Side-chain swaps in an antibody against a DapH/DapD/GlmU-related protein

The target, a DapH/DapD/GlmU-related protein from Erysipelotrichales (possibly one domain of it): MDFLKRAQGLEFAYPIVIEDDVWLGANVIVMPGITIGKGAVIGAGSIVTKNIPPYVVAYGNPCQVQKKLIEDKA

The starting antibody Fv: VH: EVHLVESGGGLVQPGRSLRLSCAASGFTISGRDMHWVRQAPGKGLEWVSDIDGDDDDTGYADSVKGRFTVSRDNAKNSLYLQMNSLRGEDTAIYYCAKFVFSLMPELTPEDGVWGQGTTVTVSS VL: DIQMTQSPILLSASVGDRVTITCRASQSVFKFLNWYQQRTNGSPRLLIYAGSRLYSGVPSRFSGSGSGTDFTLTINSLQPDDEADYYCQQLFYTGQYTFGAGTRLEIK

Computed backbone of the complex, before any changes:
Amino acid sequence: MDFLKRAQGLEFAYPIVIEDDVWLGANVIVMPGITIGKGAVIGAGSIVTKNIPPYVVAYGNPCQVQKKLIEDKA
Amino acid sequence: EVHLVESGGGLVQPGRSLRLSCAASGFTISGRDMHWVRQAPGKGLEWVSDIDGDDDDTGYADSVKGRFTVSRDNAKNSLYLQMNSLRGEDTAIYYCAKFVFSLMPELTPEDGVWGQGTTVTVSS
Amino acid sequence: DIQMTQSPILLSASVGDRVTITCRASQSVFKFLNWYQQRTNGSPRLLIYAGSRLYSGVPSRFSGSGSGTDFTLTINSLQPDDEADYYCQQLFYTGQYTFGAGTRLEIK
Repeated sequence: MDFLKRAQGLEFAYPIVIEDDVWLGANVIVMPGITIGKGAVIGAGSIVTKNIPPYVVAYGNPCQVQKKLIEDKA
Repeated sequence: EVHLVESGGGLVQPGRSLRLSCAASGFTISGRDMHWVRQAPGKGLEWVSDIDGDDDDTGYADSVKGRFTVSRDNAKNSLYLQMNSLRGEDTAIYYCAKFVFSLMPELTPEDGVWGQGTTVTVSS
Repeated sequence: DIQMTQSPILLSASVGDRVTITCRASQSVFKFLNWYQQRTNGSPRLLIYAGSRLYSGVPSRFSGSGSGTDFTLTINSLQPDDEADYYCQQLFYTGQYTFGAGTRLEIK
């Protein structure tokens, strides 16, 4: 995490937060200021430009939430 | 006991329409992710369509997109597949199913249940 | 689109044997992989979910392993009723829900 802030050079750093139990595929890019919620699974090659809620599958460029891992009853 | 029962299959000519039904018992279909899967004679399983339990958003395989529509009727506890502009390659047994999408060990009784299938034959 | 490759396509074995069927995904599906059995004239029956978890009512001689791209289904002490087609399915790429092409298991 800290190296990503430093790689931005002279700009103000916006923290990236990866909560517990997150699984990231290979080559995921996370933009500054993003939180990835607990238990989220992010597909390989995704570009995460918005916060990701907990316990979801998400992927793509831009990364979109695809499905909840916890099913609600109606 | 949880059951899914498909119906509405039959012999139809190319270009015609058919509506499949899937009646659920032992659980309420409302709020559940539900799927259609088909199997052409002598071939493997092919995912066709789903309807999302949270918002009823629908998905389709490229081979049926624009021709098939999935829907549900919560009052009848039933899933439907409207099949328009049928082609010979749509000939298959059609199953409705509730997939197991969980990484956790606790499942509900309806998770992983498949129907017995209904046969659609598209032929001149 | 994600490719799911099963091998072997055809497997012949004897009662009591241990058999292994493999499934390879072209991209990681993490643990979102299910295994199904389909007997002649039957509907698919879930055996294994989440890569390795045994579905309720499935005999413990069935087991699954793997994560990411490489998965195996193992049947220990093969029984006559195990003659069937077997399919893997990835569920990570939800717009595809891709099945493998299947493995036919024949009992000698």

Numbering is sequential along each chain. Antibody residues are marked heavy or light, and all others are the target's. The site spans strand residues Val57 to Tyr59 and Gln66 to Lys68, with loops around Trp23, Val41, Tyr55 and Leu69 to Ala74. Structures and binding changes alike are computed, with no measurement to confirm them. Each design is compared with the template, the best design so far.

What happens with aspartate in place of heavy Gly31, which grazes Glu71 and Asp72, and tyrosine in place of light Phe32, which rests on Val41, Val57 and Leu69?

Prediction: Strongly deleterious, with no reliable placement of the antibody. The aspartate may repel its acidic neighbours, or the hydroxyl may suit the nonpolar patch poorly.

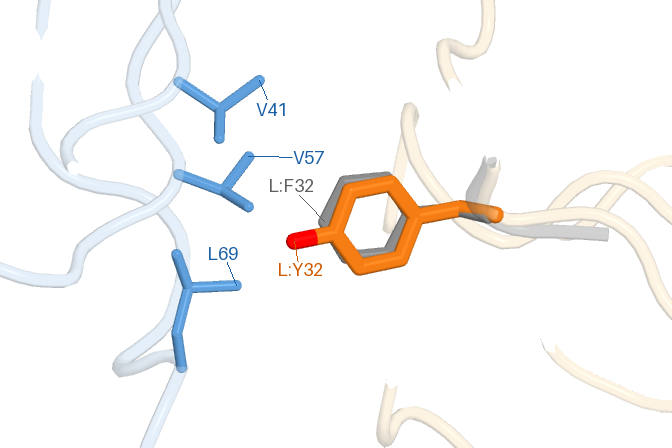
Tyrosine in place of light Phe32 near Val41, Val57 and Leu69, with the old side chain gray, the new one orange and target residues blue. Dashes in these pictures mark polar contacts in a single prediction; the text counts only contacts that most of the models share.

What about arginine in place of heavy Pro109, which has no stable contact, and glycine in place of light Thr94, which touches Lys67 and hydrogen-bonds to Tyr59 through its backbone?

Prediction: The pair is neutral. The arginine finds no partner. Glycine loses Lys67 but keeps the backbone bond, suggesting the threonine side chain adds little.

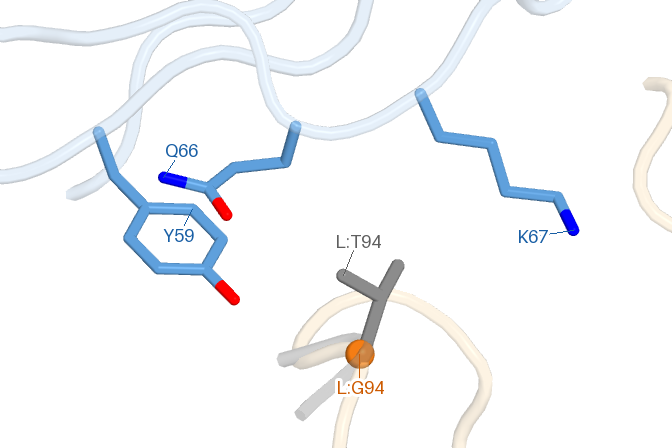
Glycine in place of light Thr94, with Tyr59, Gln66 and Lys67.

Heavy Phe101 touches Val57, Lys67 and Leu69, while light Phe92 covers Val41, Gly43, Val57 and Tyr59. What if glutamine replaces the first and valine the second?

Prediction: The effect is severely deleterious, and no trustworthy pose emerges. Removing both rings probably leaves too little nonpolar contact, though their shares cannot be separated.

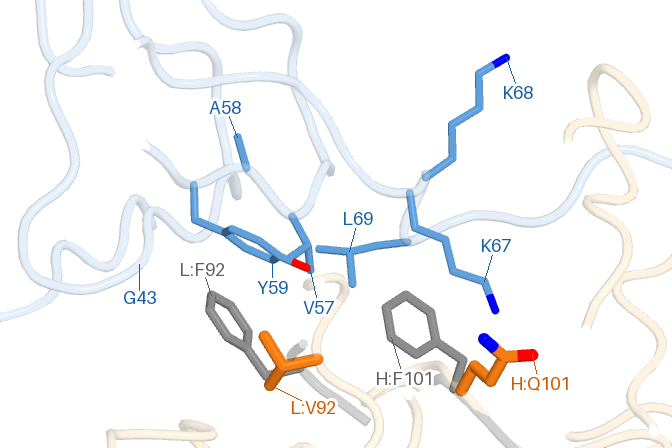
Valine in place of light Phe92 and glutamine in place of heavy Phe101, overlaid on the earlier pose near Val57, Tyr59, Lys67 and Leu69.

How does the antibody fare with aspartate in place of heavy Ser30, which lacks a regular partner, and lysine in place of heavy Arg32, which lies near the like-charged Lys73?

Prediction: These swaps are neutral. Neither new residue engages the target, and easing the charge clash brings no evident gain.

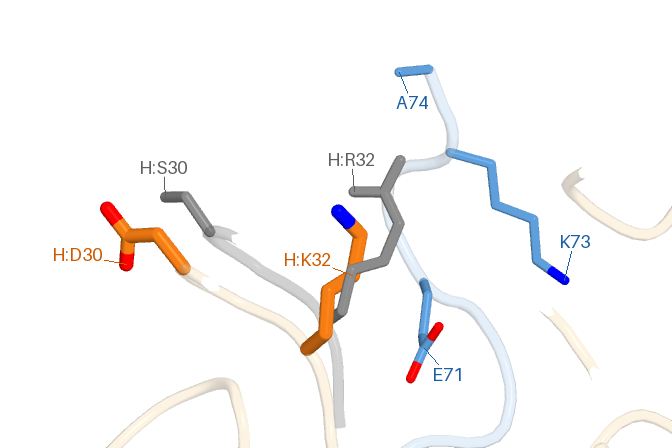
Lysine in place of heavy Arg32 and aspartate in place of heavy Ser30, with Glu71, Lys73 and Ala74.

Neither heavy Met104 nor heavy Glu110 makes a lasting contact. What follows from phenylalanine in place of the methionine and isoleucine in place of the glutamate?

Prediction: The pair is beneficial, and this design becomes the template. The ring settles against Gly39, Tyr55 and Leu69, plausibly burying more nonpolar surface. The isoleucine touches nothing consistently, but removing an acid may help near the target's acidic tail. Salt bridges also appear from heavy Arg32 to Glu71 and from heavy Asp50 and Asp52 to Lys67.

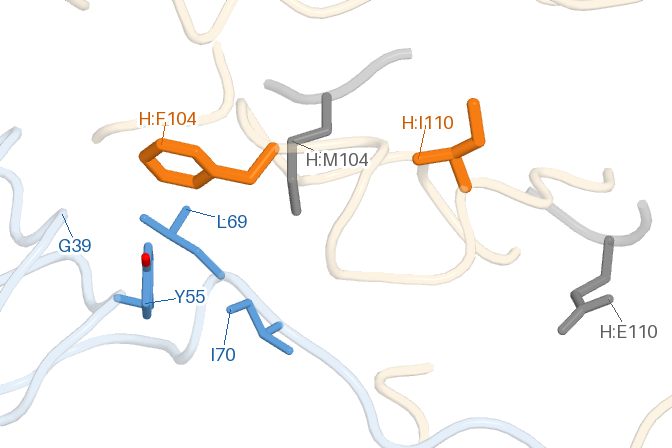
Phenylalanine in place of heavy Met104 and isoleucine in place of heavy Glu110, with Gly39, Tyr55, Leu69 and Ile70.

Heavy Thr108 now touches Ile70 and hydrogen-bonds to the Glu71 backbone. What if aspartate replaces it, with leucine in place of light Phe92 on the Val41 to Tyr59 patch?

Prediction: Strongly deleterious, leaving the pose uncertain. An acid beside Glu71 could be costly, as could losing the broad ring.

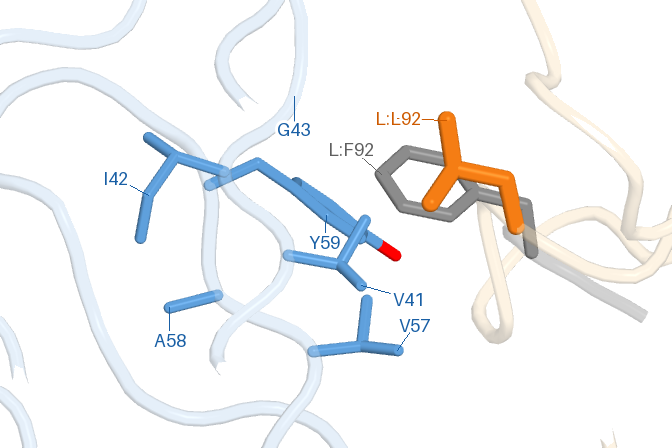
Leucine in place of light Phe92, with Val41, Gly43, Val57 and Tyr59.

What comes of leucine in place of heavy Phe101, now against Lys67 and Leu69, and proline in place of light Thr94, beside Tyr59 and Lys67?

Prediction: Together they are neutral. Leucine keeps only Lys67. Proline loses the backbone bond but lies against Tyr59, Gln66 and Lys67, perhaps offsetting this and the salt bridges lost from heavy Asp33 and Asp50.

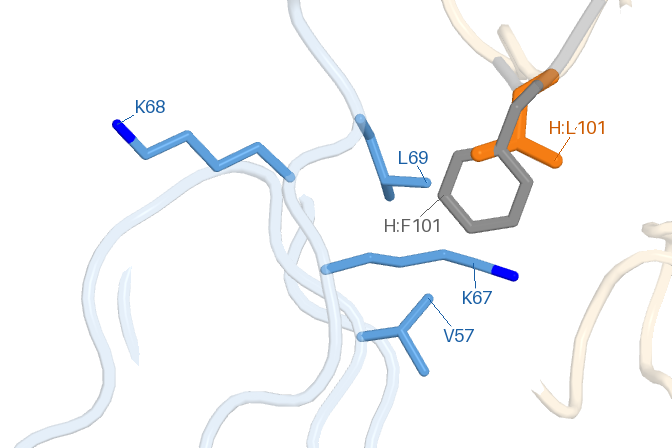
Leucine in place of heavy Phe101, with Val57, Lys67, Lys68 and Leu69.

And if the same heavy Phe101 swap comes with leucine in place of light Gly95, which skims Tyr59?

Prediction: The result is neutral. Light Leu95 remains at the margin, and heavy Leu101 again holds only Lys67. The ring at heavy 101 appears dispensable.

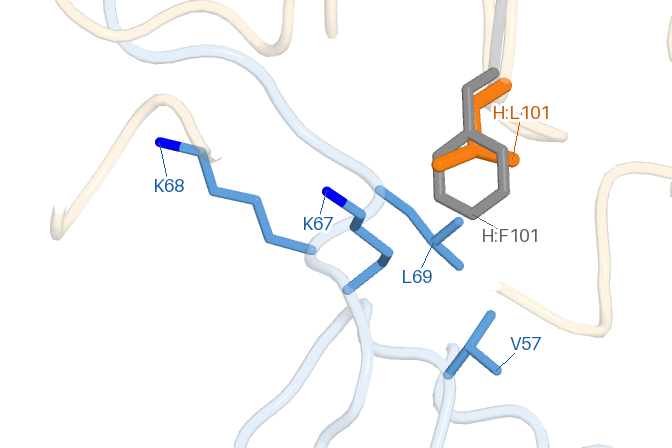
Leucine in place of heavy Phe101, shown beside Val57 and Lys67 to Leu69.

What about valine in place of heavy Leu103, which brushes Val41, and isoleucine in place of light Phe30, which spans Trp23, Gly25, Val41 and Gly43?

Prediction: This design is deleterious. Valine loses its faint contact, isoleucine reaches only Trp23, and several heavy-chain polar contacts disappear. A flat ring probably covers the glycine-rich surface better than a branched chain.

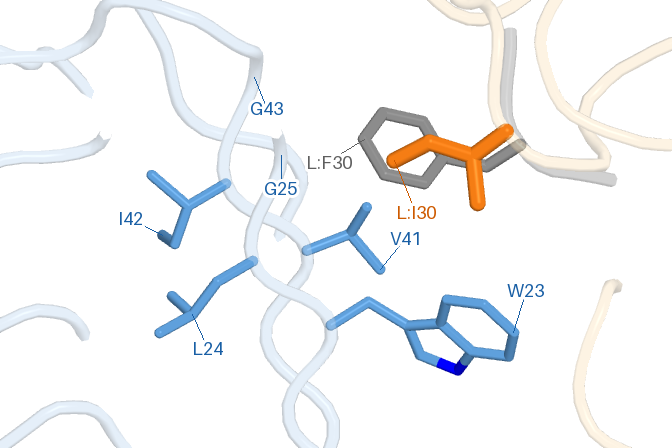
Isoleucine in place of light Phe30, with Trp23, Gly25, Val41 and Gly43.

Heavy Leu103 only grazes Val41, as light Tyr97 does Lys67. What if isoleucine replaces the leucine and tryptophan the tyrosine?

Prediction: The net effect is neutral. Isoleucine stays peripheral, while tryptophan meets Lys67 more fully. That gain may be cancelled by hydrogen bonds lost from heavy Ser102 and Thr108 to the target backbone.

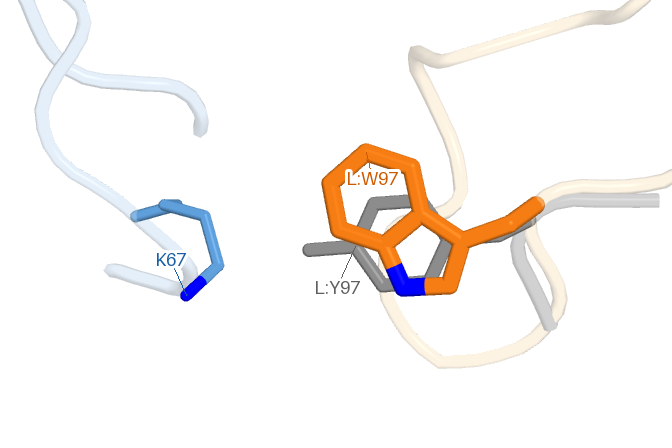
Tryptophan in place of light Tyr97, with Lys67.

What happens with tyrosine in place of heavy Asp33, which forms a salt bridge with Lys67, and arginine in place of heavy Pro109, which now touches Lys73?

Prediction: The swaps are beneficial and carry forward as the new template. Tyrosine lies along Lys67 and hydrogen-bonds to the Lys68 backbone. Arginine bonds to the Lys73 backbone, and heavy Arg32 and Glu106 gain bonds to Ala74 and Lys73. These additions seem to outweigh the lost salt bridges to Lys67. The arginine found no partner earlier, so any contribution it makes probably depends on the surrounding swaps.

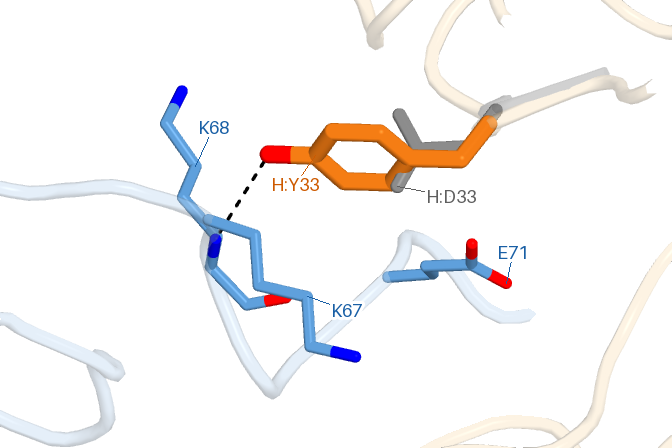
Tyrosine in place of heavy Asp33, with Lys67, Lys68 and Glu71.

How about tyrosine in place of heavy Phe101, against Lys67 and Leu69, and serine in place of light Tyr93, against Tyr59?

Prediction: Neutral overall. The tyrosine keeps Lys67 alone, and serine scarcely reaches Tyr59. New hydrogen bonds from light Phe92 to Lys67 and from light Thr94 to Tyr59 and Gln66 may compensate.

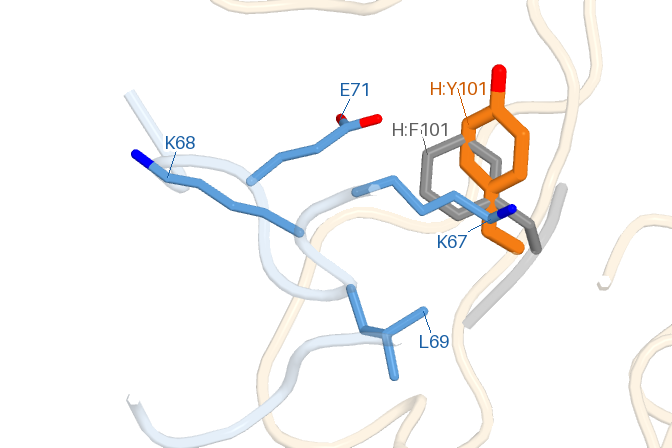
Tyrosine in place of heavy Phe101, with Lys67, Lys68, Leu69 and Glu71.

Heavy Lys98 forms a salt bridge with Glu71, and heavy Ser102 hydrogen-bonds to the Leu69 backbone. What if tyrosine replaces the lysine and aspartate the serine?

Prediction: The pair is highly deleterious, and the antibody adopts a different pose. There the tyrosine bonds to the Gln66 backbone and the aspartate pairs with Lys67. One or both original contacts probably help position the loop.

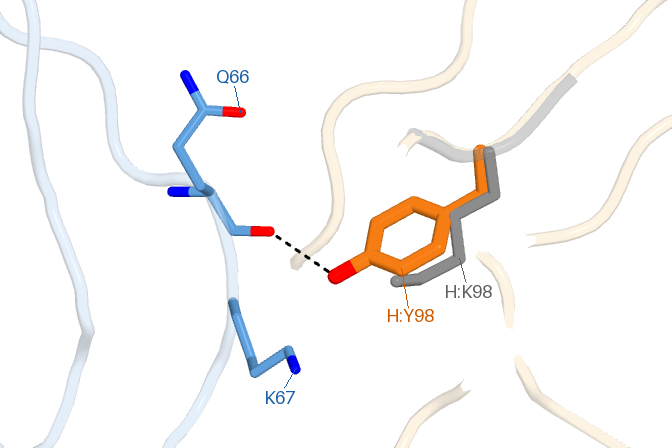
Tyrosine in place of heavy Lys98 near Gln66 and Lys67, with the old antibody overlaid on the new pose.

What follows from valine in place of heavy Leu107, which touches Tyr55 and Ile70, and leucine in place of light Phe92, over Val41, Gly43, Val57 and Tyr59?

Prediction: A strongly deleterious change. Valine retains only Tyr55, leucine retains only Val57, and contacts with Lys73 and Ala74 fall away. Both smaller side chains likely leave gaps.

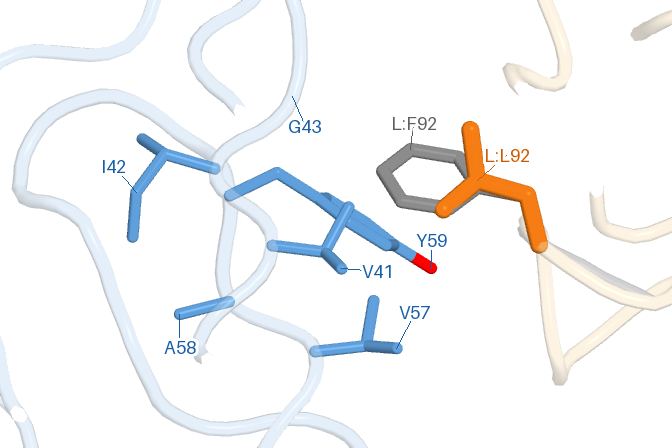
Leucine in place of light Phe92, beside Val41 to Gly43 and Val57 to Tyr59.

What if that light Phe92 swap comes with histidine in place of heavy Tyr33, which touches Lys67 and bonds to the Lys68 backbone?

Prediction: This too is strongly deleterious. Histidine keeps Lys67 but loses the bond, and leucine again reaches only Val57. Every design replacing light Phe92 fares much worse, which implicates its ring, although it is never swapped alone.

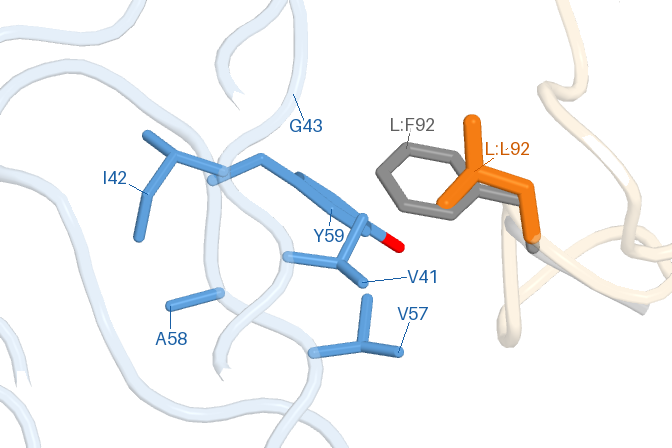
Leucine in place of light Phe92, with Val41, Gly43, Val57 and Tyr59 around it.

The best design carries heavy Tyr33, Phe104, Arg109 and Ile110. It is predicted to bind far better than the starting antibody, with moderate confidence in its interface.

Its sequence: VH: EVHLVESGGGLVQPGRSLRLSCAASGFTISGRYMHWVRQAPGKGLEWVSDIDGDDDDTGYADSVKGRFTVSRDNAKNSLYLQMNSLRGEDTAIYYCAKFVFSLFPELTRIDGVWGQGTTVTVSS VL: DIQMTQSPILLSASVGDRVTITCRASQSVFKFLNWYQQRTNGSPRLLIYAGSRLYSGVPSRFSGSGSGTDFTLTINSLQPDDEADYYCQQLFYTGQYTFGAGTRLEIK

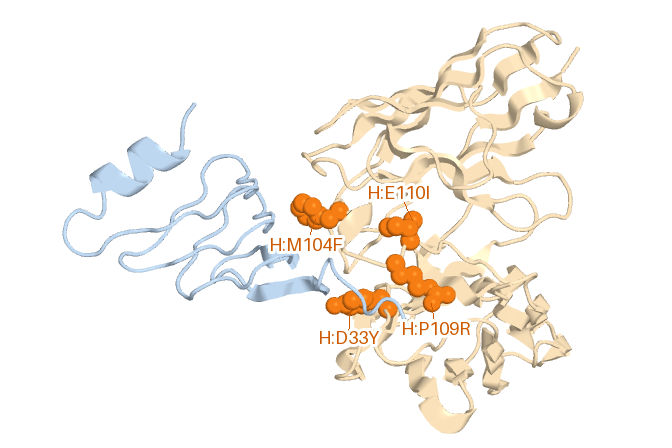
The final complex, with the target pale blue, the antibody pale orange and side chains that differ from the start as orange spheres.

The predictions favor flat aromatic rings at light 30, 32 and especially 92, covering the surface formed by Trp23, Val41, Gly43, Val57 and Tyr59. They favor bulky nonpolar residues at heavy 104 and 107 beside Tyr55. Along the target's tail, they favor heavy Lys98 opposite Glu71, and hydrogen bonds to the target backbone from heavy Arg32, Tyr33, Ser102, Thr108 and Arg109. Heavy 101 accepts leucine or tyrosine, and light 93 to 95 tolerate change.

They disfavor shrinking light Phe30 or Phe92, adding a hydroxyl at light 32, or placing acids near Glu71 and Asp72. Because the swaps come in pairs, each preference for a single position remains an inference.